# Reshaping a nanobody interface with a bacterial nitroreductase

The starting design is a nanobody that sits against helices and loops of a bacterial nitroreductase, using its three variable loops (CDRs) and part of its framework. Every structure described here, like every gain, loss or neutral effect, is a computational estimate rather than a measurement.

Target sequence: MRQQLIEEDLIMDDAISHALANDLTIDITTTGSKTGQPRRIEIWFHNLDGELYLTGLPGTTGWYANLCANPDFIFHLKESAQADLAARATPVLDPAMRRDIIARIQKKLGRSGDDLEDRVASSPLMKIELISE

Starting nanobody: QVQLQESGGGLVQAGGSLRLSCAASGTGFRILLAGWYRQAPGKEREFVATIFNPRNINYADSVKGRFTISRDNAKNTVYLQMNSLKPEDTAVYYCAVVAIPDENPDYMRIYWGQGTQVTVSS

Structure prediction before any mutation:
């Protein structure tokens, strides 16, 4: 009984771990900063050596403002696994950290990096922590 | 254009207190998020605190219980009350804000102050 339950938990963790390492897109459900209502959107996420990030093009977006107002959200795996994970976002504001993270994301995606400094100054960037119970 | 002016730094003995202020000047913007970072000599800049509103505040573990961040939206000013100061708190303290222009609400820009020196003597 206990042995089989532990093994089933490891299988679930493995599927989630695989999706976190290999999937490109997720959905997130945030709390609307103006409406207070749940807002679900599709977004790319980025796994850099086990650290999870959300980012976008320069400028503000609804999801970024929502997470600034309420950092607790749901991280929805939907590609290689299906799971709704409790998560918390932390803004990354330090320019040296932003430069390092954004450059690593651009390299992983095979992008030129010609717009790196514009993204450092103006792109949304959130570090994501998945909350265990 | 947003300009940030920190003030309130200085020399203080261990166990003392300082209150840092960061005034954001300019027109036609709102502050979405504000924060404080610090950099000691030879170290990387590190997170100290951020505030969205009184219910959403984050602190670095090293300052929890000793530092309090607050903001006054009417004055576009961010504060850091620093109590029970230790020599390890010696650093240049930088204010940062995420500002959203009224004329271009789809954009954000991160602004940083020039820093204010805090020196805590033993």
């Amino acid at each position: 009984m206990r042995q089989q339950l532990i093994e089933e938990d490891l299988i679930m963790d493995d599927a989630i771990s695989h999706a976190l390492a290999n999937d490109l897109t997720i959905d997130i459900t945030t709390t609307g900063s103006k409406t207070g209502q749940p807002r679900r959107i599709e977004i790319w996420f980025h796994n850099l050596d086990g650290e999870l990030y959300l980012t976008g093009l320069p400028g503000t977006t609804g999801w970024y403002a929502n997470l600034c107002a309420n950092p607790d959200f749901i991280f929805h795996l939907k590609e290689s696994a299906q799971a709704d994970l409790a998560a918390r976002a932390t803004p990354v504001l330090d320019p040296a950290m932003r430069r390092d993270i954004i450059a690593r994301i651009q390299k992983k995606l095979g992008r030129s990096g010609d717009d790196l400094e514009d993204r450092v100054a103006s792109s949304p960037l959130m570090k994501i922590e998945l909350i265990s119970e | 254009q947003v300009q940030l002016q920190e003030s309130g730094g200085g020399l203080v003995q261990a166990g003392g207190s300082l209150r840092l202020s960061c005034a954001a000047s300019g027109t036609g913007f709102r502050i979405l998020l504000a924060g404080w970072y610090r950099q000691a000599p030879g170290k990387e800049r590190e997170f100290v605190a951020t505030i969205f509103n009184p219910r959403n505040i984050n602190y670095a573990d090293s300052v929890k219980g000793r530092f309090t961040i607050s903001r006054d939206n009417a004055k576009n000013t961010v504060y850091l009350q620093m109590n029970s100061l230790k020599p390890e708190d010696t650093a240049v303290y930088y204010c940062a804000v995420v500002a959203i222009p009224d004329e271009n609400p789809d954009y954000m820009r991160i602004y940083w102050g020039q820093g204010t020196q805090v020196t805590v003597s033993s």

Residues are numbered sequentially along each chain, not by an antibody scheme. In CDR1, Leu32 lies against target Tyr64, Ala65 and Cys68, while Leu33 reaches target Cys68, Pro91 and Leu93. Phe52 and Asn56 of CDR2 meet the target around Cys68 and Ala69. CDR3 runs from target Gly59 to the stretch between Ala121 and Pro124, and framework residues Tyr37 and Trp112 cover target Leu93 and Asp94.

Each round alters the parent sequence, meaning the best design so far, and only substitutions that improve on it are carried forward.

## Round 1: positions 108 and 109

Tyrosine in place of Met108, with valine in place of Arg109, is predicted to destabilize the complex. In the parent sequence, the methionine nestles among target Tyr64, Ser122, Ser123 and Pro124, and the arginine hydrogen-bonds to Ser122. The variant cannot be placed reliably, so neither CDR3 substitution can be singled out.

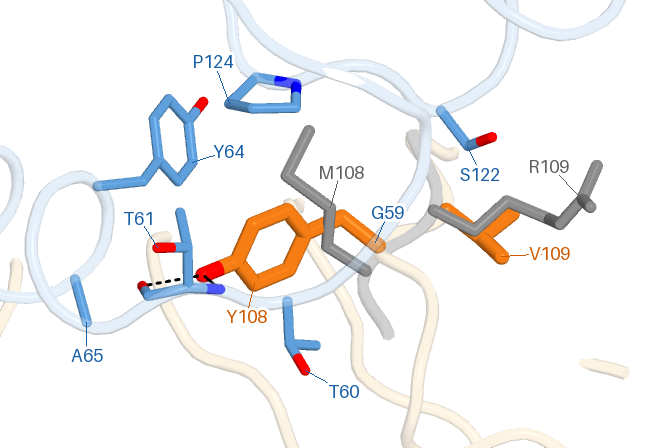
Tyrosine in place of Met108 and valine in place of Arg109 near target Tyr64, Ser122 and Pro124, with old side chains gray, new ones orange and target residues blue. Only one of the repeated predictions is pictured each time, with dashes for its possible hydrogen bonds; some don't hold up in repeat predictions, and the text doesn't count them.

## Round 2: position 52

Alanine in place of Phe52 is computed to be favorable and joins the parent sequence. The phenylalanine touches target Cys68 and Ala69, whereas alanine reaches only Cys68. Binder Asn53 takes over from Asn56 in hydrogen-bonding to the Ala69 backbone, and binder Asp106 gains a backbone hydrogen bond with target Gly59. Removing the ring may let the loops settle more comfortably.

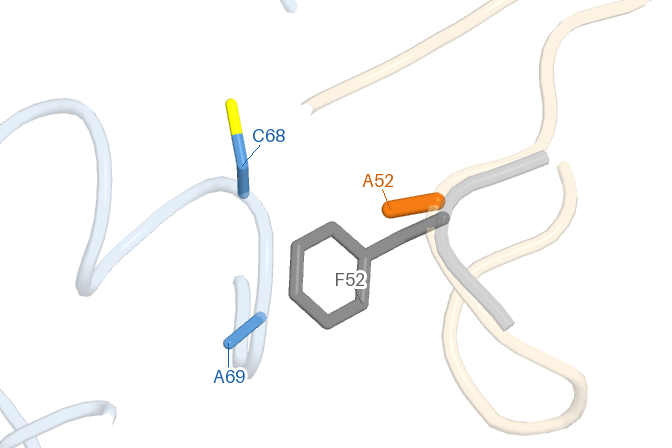
Alanine in place of Phe52, beside target Cys68 and Ala69.

## Round 3: position 32

With phenylalanine in place of Leu32, the modelled interface deteriorates sharply. The leucine rests on target Tyr64 and Ala65, but the ring meets Ala65 and Cys68 instead. Binder Ile110 also loses its backbone hydrogen bond with target Ala121, suggesting that extra bulk against this helix disturbs the fit beyond CDR1.

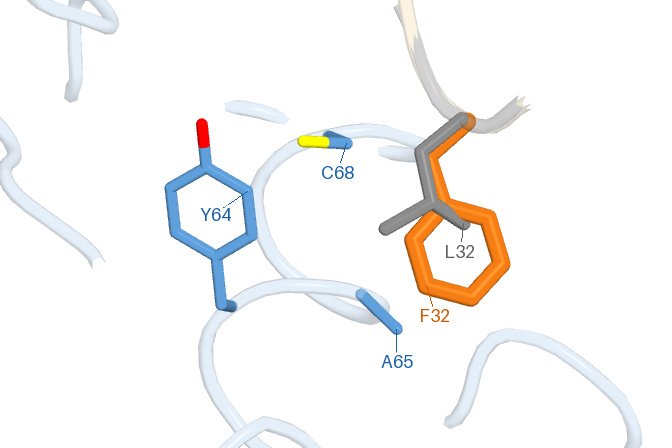
Phenylalanine in place of Leu32, beside target Tyr64, Ala65 and Cys68.

## Round 4: position 105

Threonine in place of Pro105 is computed to be roughly neutral and is not kept. This CDR3 proline only grazes target Thr61, and threonine finds no lasting partner, so little appears to be lost or gained.

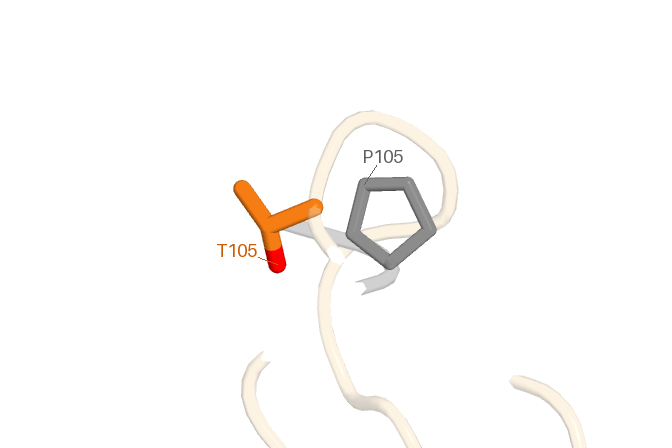
Threonine in place of Pro105, with no target residue near enough to show.

## Round 5: positions 96 and 98

Leucine in place of Ala96 and tryptophan in place of Val98 are together predicted to destabilize the complex greatly. Both original CDR3 residues touch target Leu93, the alanine only faintly. The leucine now leans on Leu93, while the tryptophan spans target Tyr64, Leu93 and Ser122 and hydrogen-bonds to Tyr64. However, binder Met108 loses target Ser122 and Ser123, and binder Tyr107 loses target Pro58. The larger side chains may make their contacts by displacing useful neighbors.

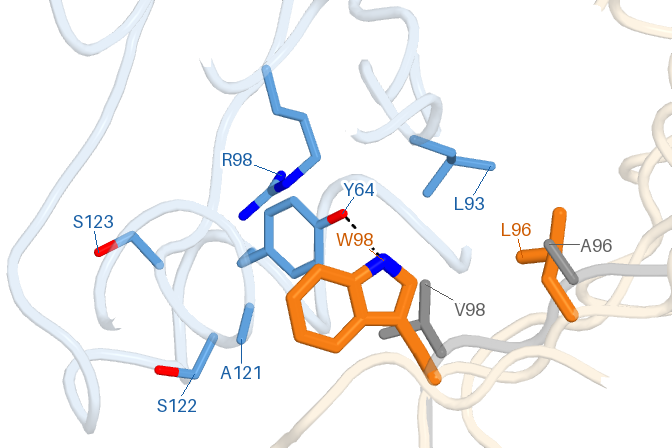
Leucine in place of Ala96 and tryptophan in place of Val98, near target Tyr64, Leu93 and Ser122.

## Round 6: position 110

The variant with leucine in place of Ile110 is expected to be a weaker binder. In CDR3, isoleucine fits against target Leu93 and Arg98 while its backbone bonds to Ala121. Leucine retains only Arg98, and binder Asp106 loses its hold on target Gly59. The side chains are isomers, so the position of the branch probably matters.

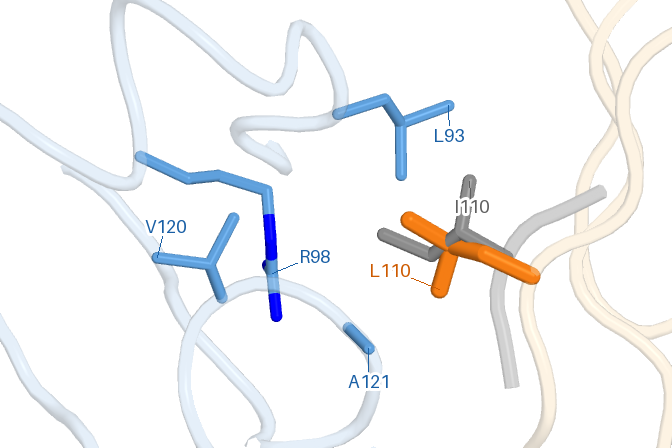
Leucine in place of Ile110, near target Leu93, Arg98 and Ala121.

## Round 7: positions 32 and 105

With isoleucine in place of Leu32 and glutamate in place of Pro105, the modelled interface improves, and both enter the parent sequence. Isoleucine preserves the contacts with target Tyr64 and Ala65. Where proline merely skims the surface, glutamate forms a salt bridge with target Lys34 and a backbone hydrogen bond to Thr61. Binder Leu33 also gains contact with target Cys68, and binder Asp106 a backbone bond with target Thr60. The charge pairing is a plausible explanation, but neither substitution is tested alone.

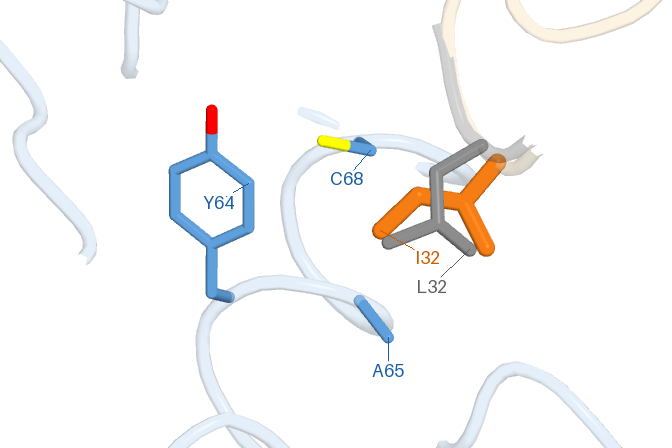
Isoleucine in place of Leu32, beside target Tyr64, Ala65 and Cys68.

## Round 8: position 108

Glutamine in place of Met108 is computed to be strongly unfavorable. Methionine contacts target Thr61, Tyr64 and Ser122 through Pro124. Glutamine keeps Tyr64 and hydrogen-bonds to the Ser122 backbone, but the bond between binder Ile110 and target Ala121 disappears. A polar amide seems a poor replacement for a flexible, nonpolar chain here.

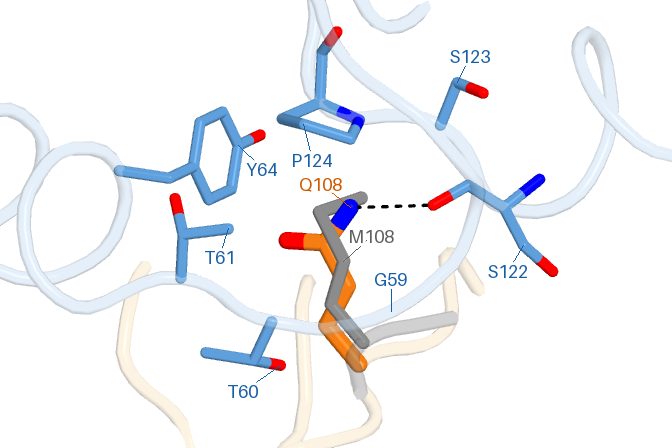
Glutamine in place of Met108, among target Thr61, Tyr64, Ser122 and Pro124.

## Round 9: position 108

Valine in place of Met108 is predicted to destabilize the complex. Of methionine's target partners, only Tyr64 remains. Despite some gains elsewhere, the binder loses its salt bridge to target Lys34 and its backbone bond with Ala121. Valine is nonpolar but probably too short to span this site.

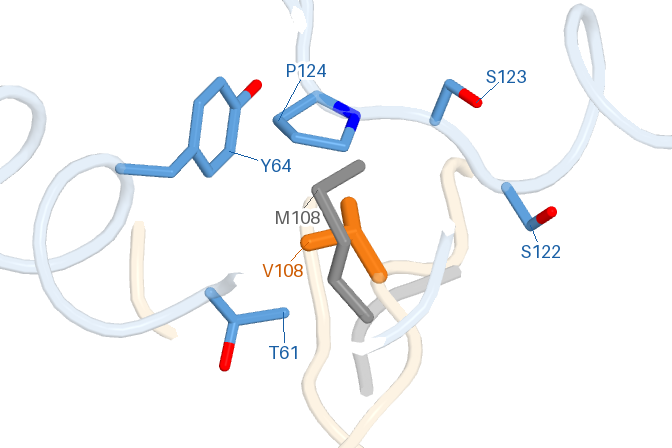
Valine in place of Met108, among target Thr61, Tyr64, Ser122 and Pro124.

## Round 10: positions 32 and 106

Phenylalanine in place of Ile32, combined with glycine in place of Asp106, is expected to give a much weaker binder. The ring again trades target Tyr64 for Cys68. The aspartate's backbone bonds to target Gly59, Thr60 and Thr61, whereas glycine hardly meets that loop, perhaps because it is more flexible. Either substitution could be responsible.

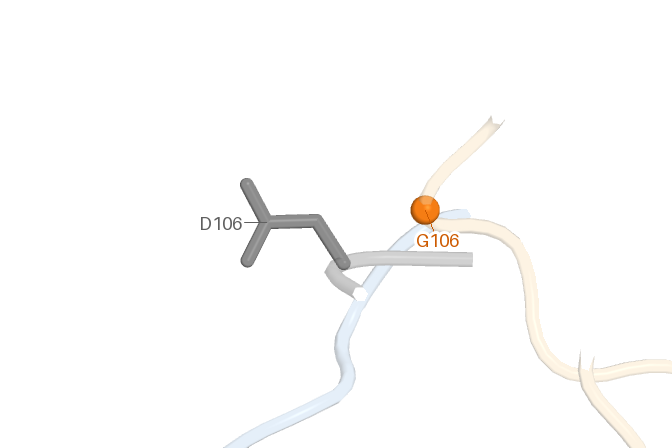
Glycine in place of Asp106, with the old binder overlaid on the new pose and no target residue near enough to show.

## Round 11: position 32

Phenylalanine in place of Ile32, now alone, is computed to be highly unfavorable. Isoleucine's fit against target Tyr64 and Ala65 gives way to an arrangement too uncertain to interpret. The ring could therefore account for the previous result, which leaves the effect of glycine unresolved.

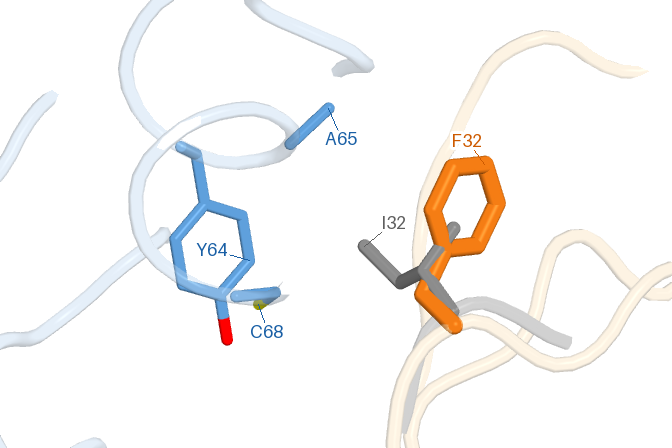
Phenylalanine in place of Ile32, beside target Tyr64, Ala65 and Cys68.

## Round 12: position 53

With lysine in place of Asn53, the modelled interface deteriorates markedly. The CDR2 asparagine hydrogen-bonds to the backbone of target Ala69, which lysine only brushes. A short amide probably suits this spacing better than a long, charged chain.

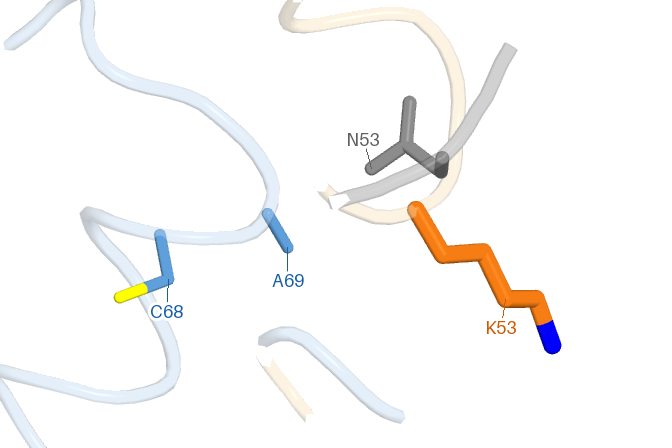
Lysine in place of Asn53, beside target Cys68 and Ala69.

## Round 13: positions 52 and 58

Tyrosine in place of Ala52 and lysine in place of Asn58 are predicted to destabilize the complex severely. The original CDR2 residues lightly touch target Cys68 and Arg88, respectively, and the variant has no dependable placement. Renewed bulk at position 52 or a positive charge near target Arg88 might be the cause.

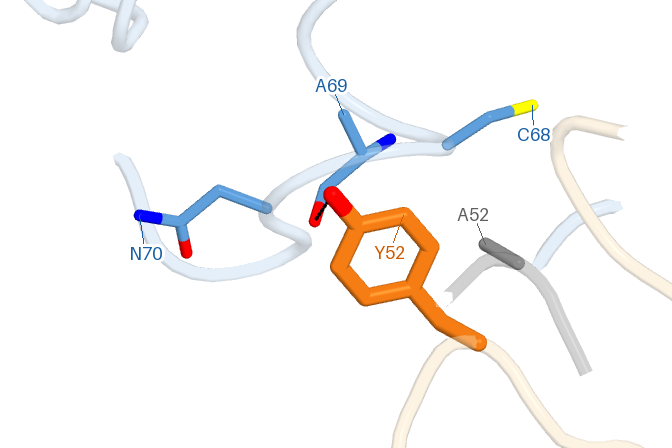
Tyrosine in place of Ala52, near target Cys68, Ala69 and Asn70.

## Round 14: positions 106 and 107

Tyrosine in place of Asp106, with aspartate in place of Tyr107, leaves predicted stability about unchanged, so the parent sequence stays. The new tyrosine touches target Gly59 without the former backbone bonds, and the new aspartate gives up the contacts with target Pro58 and Gly59. These losses do not explain the neutral result.

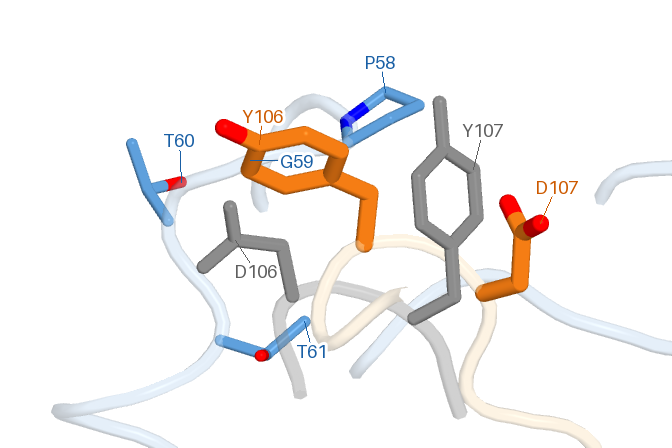
Tyrosine in place of Asp106 and aspartate in place of Tyr107, along target Pro58 through Thr61.

## Round 15: position 110

Proline in place of Ile110 is expected to make a far weaker binder. No trustworthy arrangement emerges to compare with isoleucine's hold on target Leu93, Arg98 and Ala121. Proline restricts the backbone and lacks an amide hydrogen, so it may disrupt both the nonpolar fit and the backbone pairing.

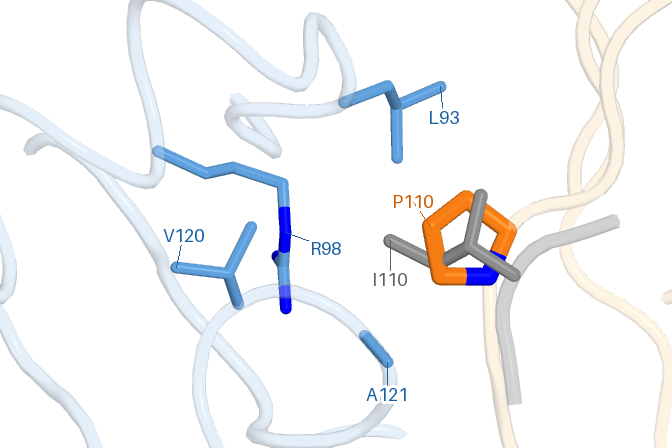
Proline in place of Ile110, near target Leu93, Arg98 and Ala121.

## Round 16: positions 52 and 101

Histidine in place of Ala52, with aspartate in place of Pro101, is computed to be very unfavorable. Alanine scarcely reaches target Cys68, while histidine covers Cys68 and Ala69 as the original phenylalanine does. The bond to Ala69 also passes from binder Asn53 back to Asn56. This reversal of round 2 points toward ring bulk. Position 101 makes no persistent target contact either way, though replacing its proline could alter the shape of CDR3.

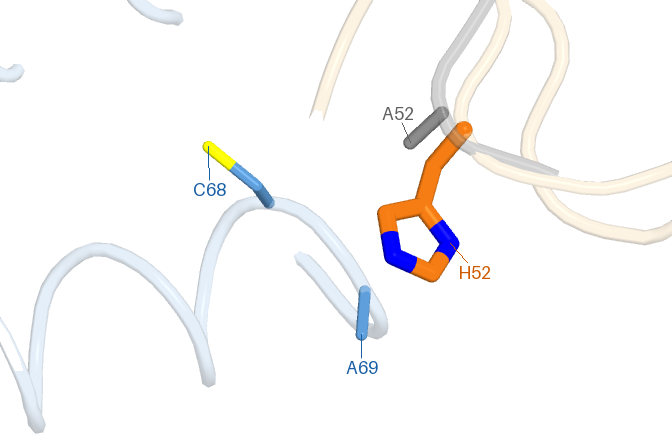
Histidine in place of Ala52, beside target Cys68 and Ala69.

## Round 17: position 109

Proline in place of Arg109 is predicted to destabilize the complex greatly. In the parent sequence, arginine makes only glancing contact with target Ala121 and Ser122, and the variant's placement is uncertain. Proline may distort the backbone that positions binder Met108 and Ile110.

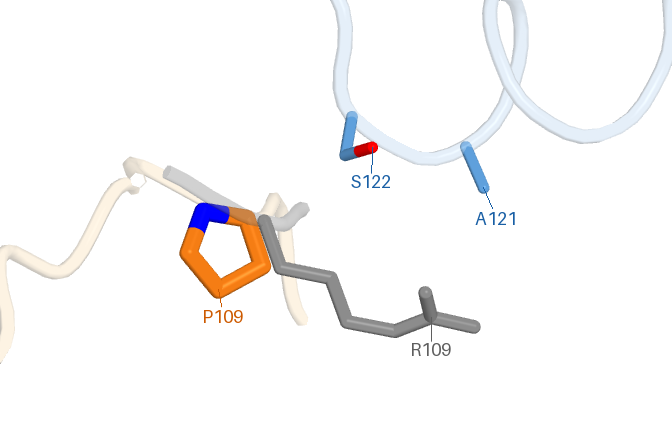
Proline in place of Arg109, beside target Ala121 and Ser122.

## The resulting design

The best design comes from round 7, with isoleucine in place of Leu32, alanine in place of Phe52 and glutamate in place of Pro105. It is expected to be a much stronger binder than the starting nanobody, although its interface is predicted with only moderate confidence.

Final nanobody: QVQLQESGGGLVQAGGSLRLSCAASGTGFRIILAGWYRQAPGKEREFVATIANPRNINYADSVKGRFTISRDNAKNTVYLQMNSLKPEDTAVYYCAVVAIPDENEDYMRIYWGQGTQVTVSS

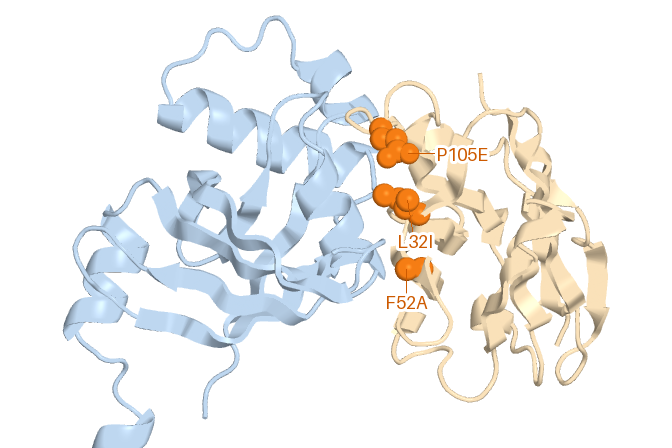
The whole final complex, with the target pale blue, the binder pale orange and side chains that differ from the start as orange spheres.

## What this target wants from a binder

The predictions favor nonpolar side chains of particular shapes: isoleucine or leucine at binder position 32 against target Tyr64 and Ala65, methionine at 108 between target Tyr64 and Pro124, and isoleucine at 110 against target Leu93 and Arg98. Binder Leu33, Tyr37 and Trp112 also cover Leu93, though they are never varied.

Around this core, the predictions favor a small residue at 52, asparagine at 53 to reach the target backbone, and possibly an acidic residue at 105 facing target Lys34. Binder positions 106 and 107 contact the target but tolerate at least one paired replacement.

They argue against rings at 32 and 52, enlarging 96 and 98 together, a short or polar residue at 108, lysine at 53, and proline at 109 or 110. On this modelled surface, a new contact is worth little if it unseats those already in place.